The target is a beta-lactamase from Arcobacteraceae.

Target sequence: MKKIVLLLLFFITISFSKGVDDGVYALNDKDYKSAFQIFSKYAKYKNSFAEYNLGLMYYEGLWVKKDLKKAIFYFTNSANRGNLEAQNILAFIYYEGNKSLQNYKKALYWYEKASAQEDSIAQYYLAKFYLLGLGVKVNIKKAKDMFEKSCDNGYEKACIERDKLD

Starting minibinder sequence: HPPRPWSPLADAVRKLGIRLKKAANPEDGKEIVRLFVLFKDSKGEEARRVLAEIKRRFGGLMTPEEIELLEEKARRAR

Predicted starting complex, target first:
């Protein structure tokens, strides 16, 4: 019974996501109008992949004028629903943004969420935040632990940083 | 780290790799991570070669549906 329920949930998830895959194909084909229409449709149903990709379109100015406020709005909705790529781009915006956007505590929050999803790049940056005291007190022991996790998840740069702390 | 279009299929493949790593012994887990990192951005013949290796070594840890997920990813990695 548990295996059958898990299998059905797996197939249902794939079926509900197929429409958004069509939006990604349109986007990769540079059919920006079709991509925008598809992502707008599924974002109304709070689909986190549609929200992320709609945010990307505002972030890059694809079909629509570039609008960073709208991009962050859609990325935040998507990230709150657990979308890994939205969590990563928000963390990056708050880490590398201009003076009005940069916020190490917000960057740390989103790197922590992405790291909890086993994202090796987020684990690397979380380690750097603890190493350098960005938005958090310096903690070398935690930085080394997070570099180790990032390394184990296939991010070679983290293996190098881990070894430097030995 | 430029943002990129992100699909439900790509995300499902990522989650499968995490599940397999956690289910395997540590040595196999390292190899699973290596192969899935290669597979993520591989295309054409390389994607098919990497998939064949994943199936050969770790197919016994996957359901037919999970194997089909990887096959679909490889077909779209033209």
């Amino acid at each position: 019974m548990k295996k059958i329920v898990l299998l059905l949930l797996f197939f249902i998830t794939i079926s509900f996501s197929k429409g958004v895959d069509d939006g990604v194909y349109a986007l990769n084909d540079k059919d920006y109008k079709s991509a925008f229409q598809i992502f707008s449709k599924y974002a109304k149903y709070k689909n986190s992949f549609a929200e992320y990709n709609l945010g990307l379109m505002y972030y890059e100015g694809l079909w629509v004028k570039k609008d960073l406020k709208k991009a962050i709005f859609y990325f935040t909705n998507s990230a709150n629903r657990g979308n890994l790529e939205a969590q990563n781009i928000l963390a990056f915006i708050y880490y590398e943004g201009n003076k009005s956007l940069q916020n190490y505590k917000k960057a740390l929050y989103w790197y922590e969420k992405a790291s909890a999803q086993e994202d090796s790049i987020a684990q690397y940056y979380l380690a750097k935040f603890y190493l350098l005291g960005l938005g958090v007190k310096v903690n070398i022991k935690k930085a080394k632990d997070m570099f180790e996790k990032s390394c184990d998840n296939g991010y070679e740069k983290a293996c190098i940083e881990r070894d430097k702390l030995d | 780290h430029p943002p990129r279009p992100w699909s439900p299929l790509a995300d499902a493949v990522r989650k499968l790799g995490i599940r397999l790593k956690k289910a395997a012994n540590p040595e196999d887990g390292k190899e699973i991570v290596r192969l899935f990192v290669l597979f993520k951005d591989s295309k054409g013949e390389e994607a098919r070669r990497v998939l064949a290796e994943i199936k050969r070594r770790f197919g016994g840890l996957m359901t037919p549906e999970e194997i089909e997920l990887l096959e679909e990813k490889a077909r779209r990695a033209r």

Every structure and outcome here is a computed prediction, with no laboratory measurement behind it.

## Design 1: P8A

Binder Pro8, in the first helix, rests against target Ser17, Val20, Asp21 and Phe49. Would P8A hurt the binder's grip?

Result: Yes, predicted binding is far weaker. The variant cannot be placed reliably on the target, so no contacts explain the loss. The starting sequence remains the incumbent, the best design so far.

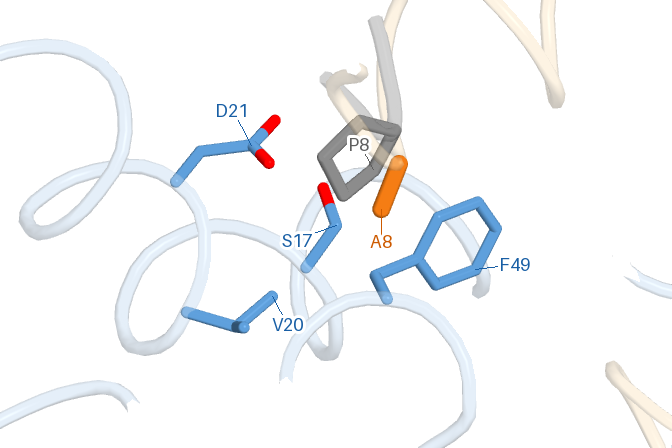
P8A (old side chain gray, new one orange) with target Ser17, Val20, Asp21 and Phe49 in blue. Throughout, dashed lines are the polar contacts of just the one model drawn; a bond that most other predictions lack is treated as absent in the text.

## Design 2: R76H

Binder Arg76, in the fourth helix, lies against target Tyr25 and hydrogen-bonds to it. What verdict describes the predicted effect of R76H on binding?

Result: Improvement. His76 keeps touching Tyr25, though without the hydrogen bond. Its compact ring may suit the aromatic surface better than a long, flexible arginine. R76H joins the incumbent.

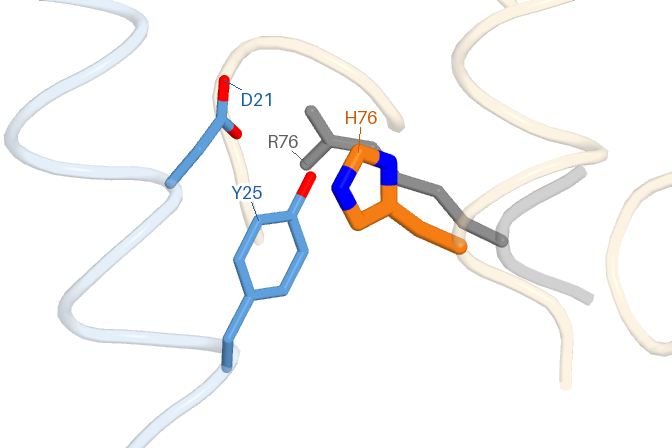
R76H with target Asp21 and Tyr25.

## Design 3: P5R

Binder Pro5, in the opening loop, nestles against target Leu27 and Leu56. Would P5R make the binder better?

Result: Probably not; it looks far worse in the prediction. Arg5 still touches both leucines and hydrogen-bonds to target Asn28 and the Leu27 backbone. These gains presumably cannot replace a rigid, nonpolar ring on a hydrophobic patch. Pro5 stays.

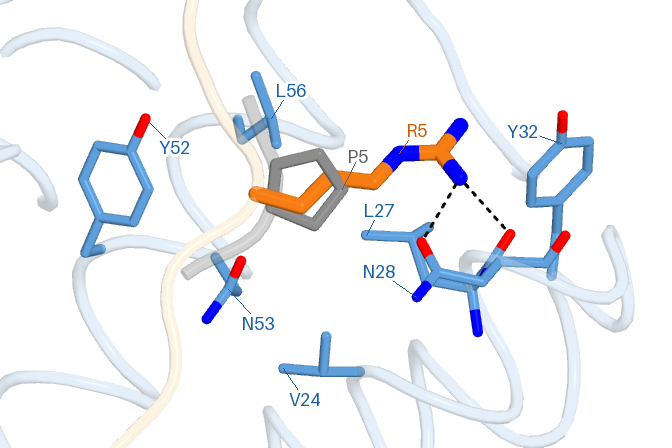
P5R with target Leu27, Asn28, Leu56 and their neighbors.

## Design 4: P2A

Binder Pro2, in the same loop, makes no lasting contact with the target. Would P2A hurt the binder's grip?

Result: No, binding is expected to hold about steady. Ala2 finds no steady partner either, which suggests that this side chain contributes little. The incumbent keeps Pro2.

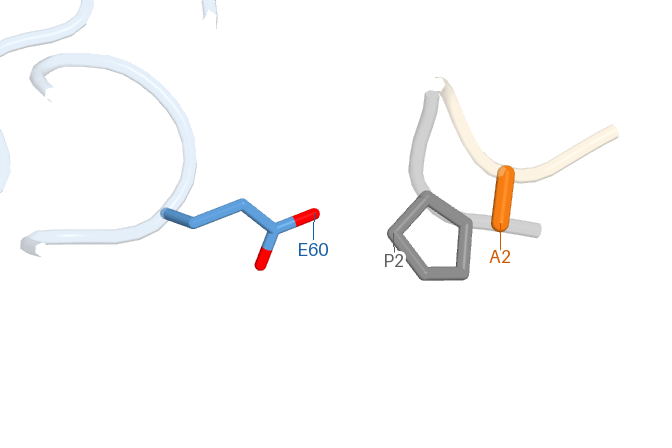
P2A with target Glu60.

## Design 5: P5N

P5N puts a small polar amide where binder Pro5 meets target Leu27 and Leu56. What is the predicted consequence for binding?

Result: Decline, and a large one. Asn5 hydrogen-bonds to target Asn28 but leaves both leucines. Binder Pro3 trades target Leu56, Tyr59 and Ile89 for Tyr52 and Glu85, while binder Pro2 takes over Ile89. As with arginine, a bond to Asn28 seems poor compensation for proline's hold on the loop's shape. Pro5 stays.

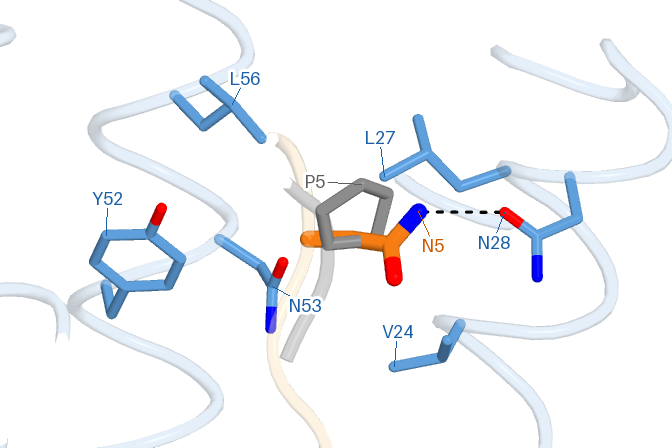
P5N with target Leu27, Asn28, Tyr52, Leu56 and nearby residues.

## Design 6: S7F

In the incumbent, loop residue Ser7 touches target Asp21 and Val24 and hydrogen-bonds to Asp21. Would S7F make the binder better?

Result: Probably not; modelled binding is much worse. Phe7 touches both residues and target Tyr25, and binder Glu65 reaches target Phe10. However, Asp21 loses its hydrogen bonds to the serine and to the binder's Leu9 backbone. The bulky ring may keep the first helix from seating closely. Ser7 stays.

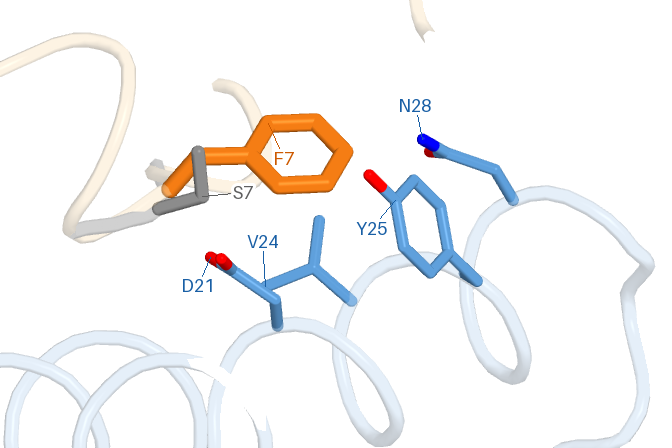
S7F with target Asp21, Val24, Tyr25 and Asn28.

## Design 7: K21A

Binder Lys21, in the first helix, hydrogen-bonds to target Asn153. Would K21A loosen the binder's grip?

Result: Yes, it is predicted to weaken binding. Ala21 has no steady contact, and a new salt bridge from binder Lys22 to target Glu118 apparently does not compensate. Reaching Asn153 probably takes a long side chain with a polar tip. Lys21 stays.

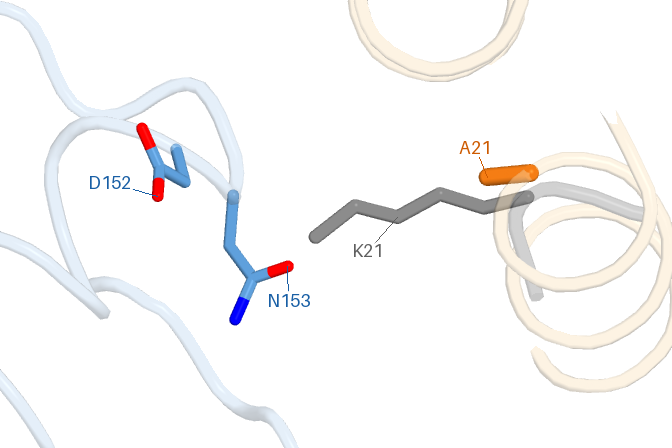
K21A with target Asp152 and Asn153.

## Design 8: P8A

The incumbent, now carrying His76, still sets Pro8 against target Ser17, Val20, Asp21 and Phe49. Which word sums up the predicted effect of P8A here?

Result: Improvement. Ala8 keeps Ser17 and Phe49, and its backbone hydrogen-bonds to Asp21, while binder Ser7 gives up its own bond to that residue. Alanine has the backbone NH that proline lacks, which may explain the gain. Yet the same substitution fares far worse alongside Arg76 in Design 1, a reversal the contacts do not explain. P8A joins the incumbent.

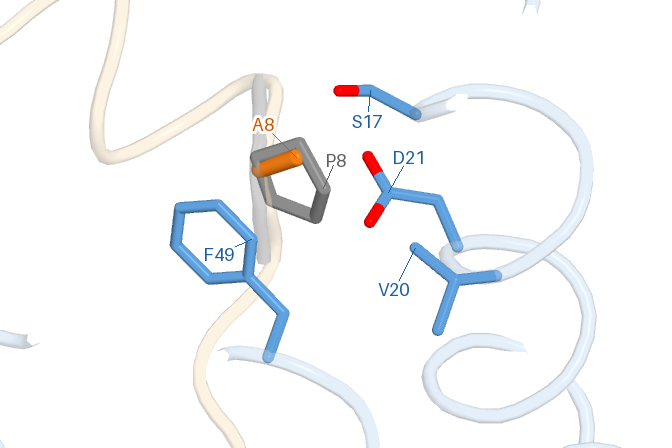
P8A with target Ser17, Val20, Asp21 and Phe49.

## Design 9: H1F

Binder His1, at the tip of the opening loop, only grazes target Ile89 and Phe92. Would H1F make the binder better?

Result: Probably not; the prediction is far worse. No dependable binding arrangement emerges, and the faint contacts of His1 do not account for so large a change. His1 stays.

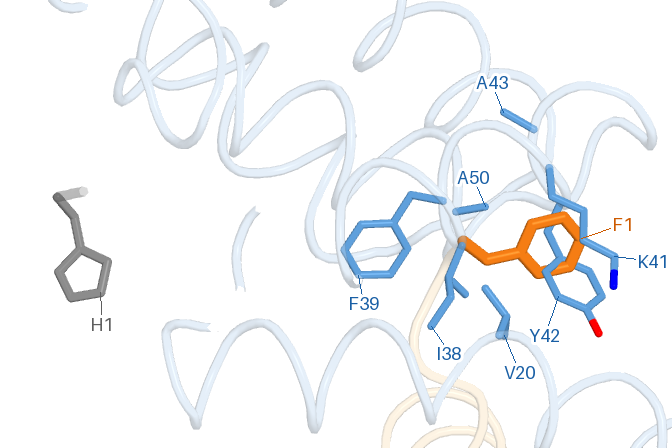
H1F, overlaid on the incumbent's pose, with target residues including Val20, Ile38, Phe39 and Tyr42.

## Design 10: K21Y

K21Y puts an aromatic ring in place of the binder lysine that hydrogen-bonds to target Asn153. Would it hurt the binder's grip?

Result: Yes, computed binding weakens sharply. Tyr21 finds no steady partner, the binder shifts on the target, and a salt bridge between binder Glu72 and target Lys18 disappears. Together with K21A, this suggests that the link to Asn153 helps anchor the helix. Lys21 stays.

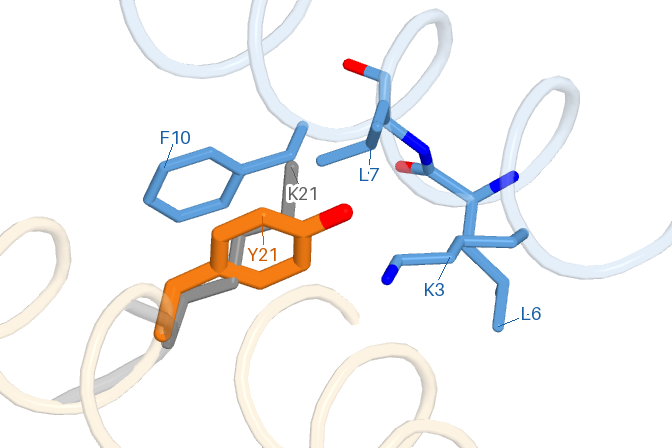
K21Y, with the incumbent overlaid on the variant's pose, and target Lys3, Leu6, Leu7 and Phe10.

## Design 11: R14T

Binder Arg14, in the first helix, leans on target Leu84 and hydrogen-bonds to both the backbone and side chain of target Gln117. What is R14T predicted to do to binding?

Result: Decline, and a steep one. The binder's placement becomes uncertain. Threonine is probably too short to reproduce arginine's contacts, and its branched side chain is less suited to a helix. Arg14 stays.

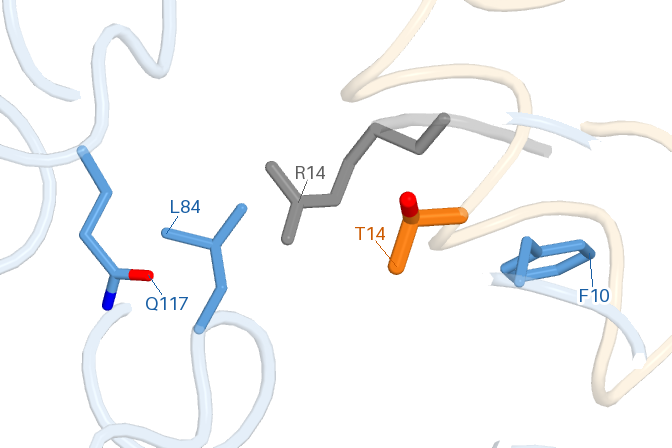
R14T with target Phe10, Leu84 and Gln117.

## Design 12: W6Y

Binder Trp6, in the opening loop, sits against target Phe49, Tyr52 and Glu85, and its backbone hydrogen-bonds to target Asn53. Would W6Y make the binder better?

Result: Probably, yes; predicted binding improves. Tyr6 preserves all these contacts. Elsewhere, binder His76 gains a hydrogen bond to target Tyr25, and binder Glu72 loses its salt bridge to target Lys18. The smaller ring may fit more comfortably, though the unchanged local contacts leave the cause open. W6Y joins the incumbent.

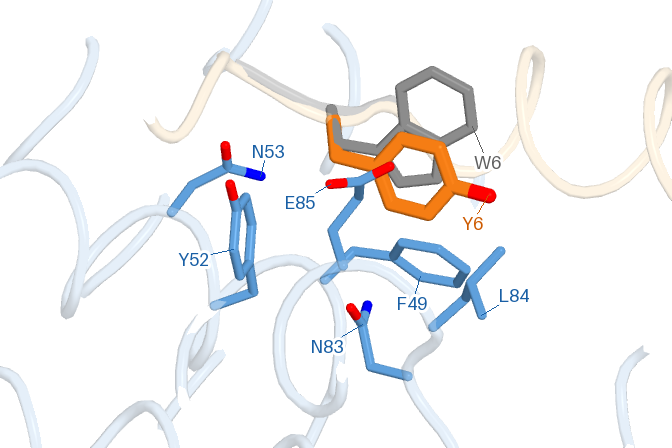
W6Y with target Phe49, Tyr52, Asn53, Glu85 and their neighbors.

## Design 13: H1S

Binder His1 now brushes lightly against target Ile89, Phe92 and Ile121. Would H1S hurt the binder's grip?

Result: No, modelled binding stays about level. Ser1 makes no lasting contact, and the hydrogen bond from binder His76 to target Tyr25 drops out. Neither that bond nor the light touch of His1 seems to matter much. The incumbent keeps His1.

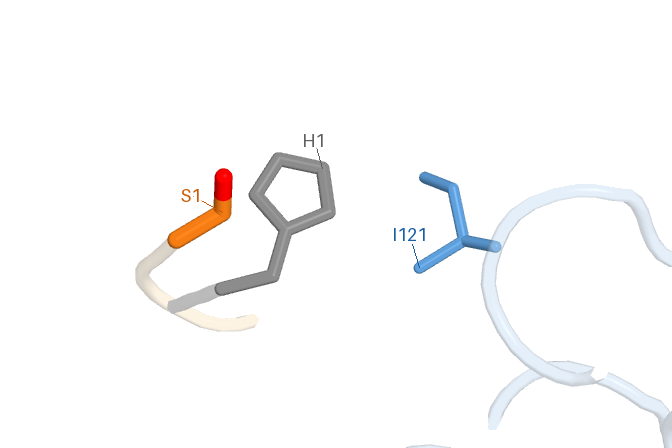
H1S with target Ile121.

## Design 14: Y6G

Y6G removes the binder ring that lies against target Phe49, Tyr52 and Glu85. What verdict captures the expected effect on binding?

Result: Decline. Gly6 retains only the backbone hydrogen bond to target Asn53. Binder Ser7 exchanges its snug fit against target Asp21 and Val24 for a hydrogen bond to Asp21, and binder His76 loses its bond to target Tyr25. Lost aromatic packing and a floppier loop are the likely causes. Tyr6 stays.

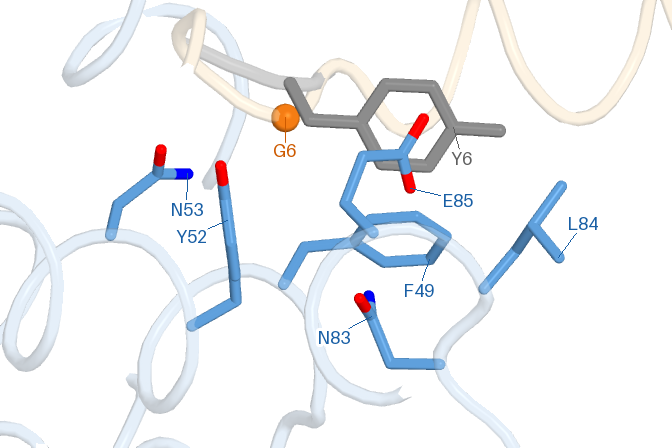
Y6G with target Phe49, Tyr52, Asn53, Glu85 and nearby residues.

## Design 15: A8K

Binder Ala8 touches target Ser17 and Phe49 and hydrogen-bonds through its backbone to target Asp21. Would A8K make the binder better?

Result: Probably not; predicted binding looks essentially unchanged. Lys8 makes the same contacts, although binder Ser7 no longer rests against Asp21. In this setting, the backbone NH seems to matter more than side-chain size. Ala8 stays.

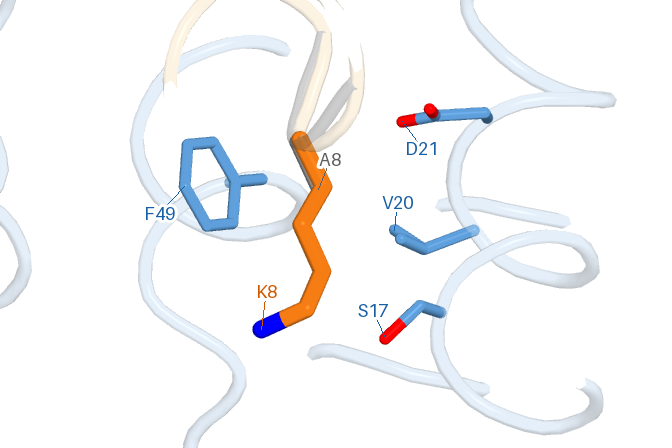
A8K with target Ser17, Val20, Asp21 and Phe49.

## What this target wants

The best overall is Design 12, which carries W6Y, P8A and R76H. Its interface is modelled with confidence, and it is predicted to bind far better than the starting design.

Final sequence: HPPRPYSALADAVRKLGIRLKKAANPEDGKEIVRLFVLFKDSKGEEARRVLAEIKRRFGGLMTPEEIELLEEKARHAR

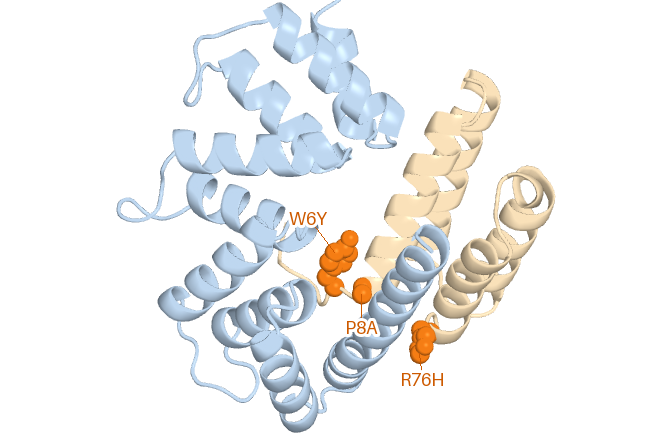
The final complex, with the target pale blue, the binder pale orange and the W6Y, P8A and R76H side chains as orange spheres.

The predictions favor an opening loop with rings against the target's nonpolar surface. Binder Pro5 covers target Leu27 and Leu56, while binder Pro3, never substituted here, covers target Leu56, Tyr59 and Ile89. Binder position 6 does best with an aromatic ring beside target Phe49 and Tyr52, with tyrosine ahead of tryptophan.

Near target Asp21, they favor a small serine at binder position 7 and a free backbone NH at position 8, from alanine or lysine. The latter preference appears only with binder His76, which itself suits target Tyr25 better than arginine does. Along the first helix, they favor long hydrogen-bond donors: binder Arg14 for target Gln117 and binder Lys21 for target Asn153.

The binder tolerates serine at position 1 and alanine at 2. The predictions argue against phenylalanine at 1 or 7, polar replacements for Pro5, removing the ring at 6, and giving up the long polar reach of Arg14 or Lys21.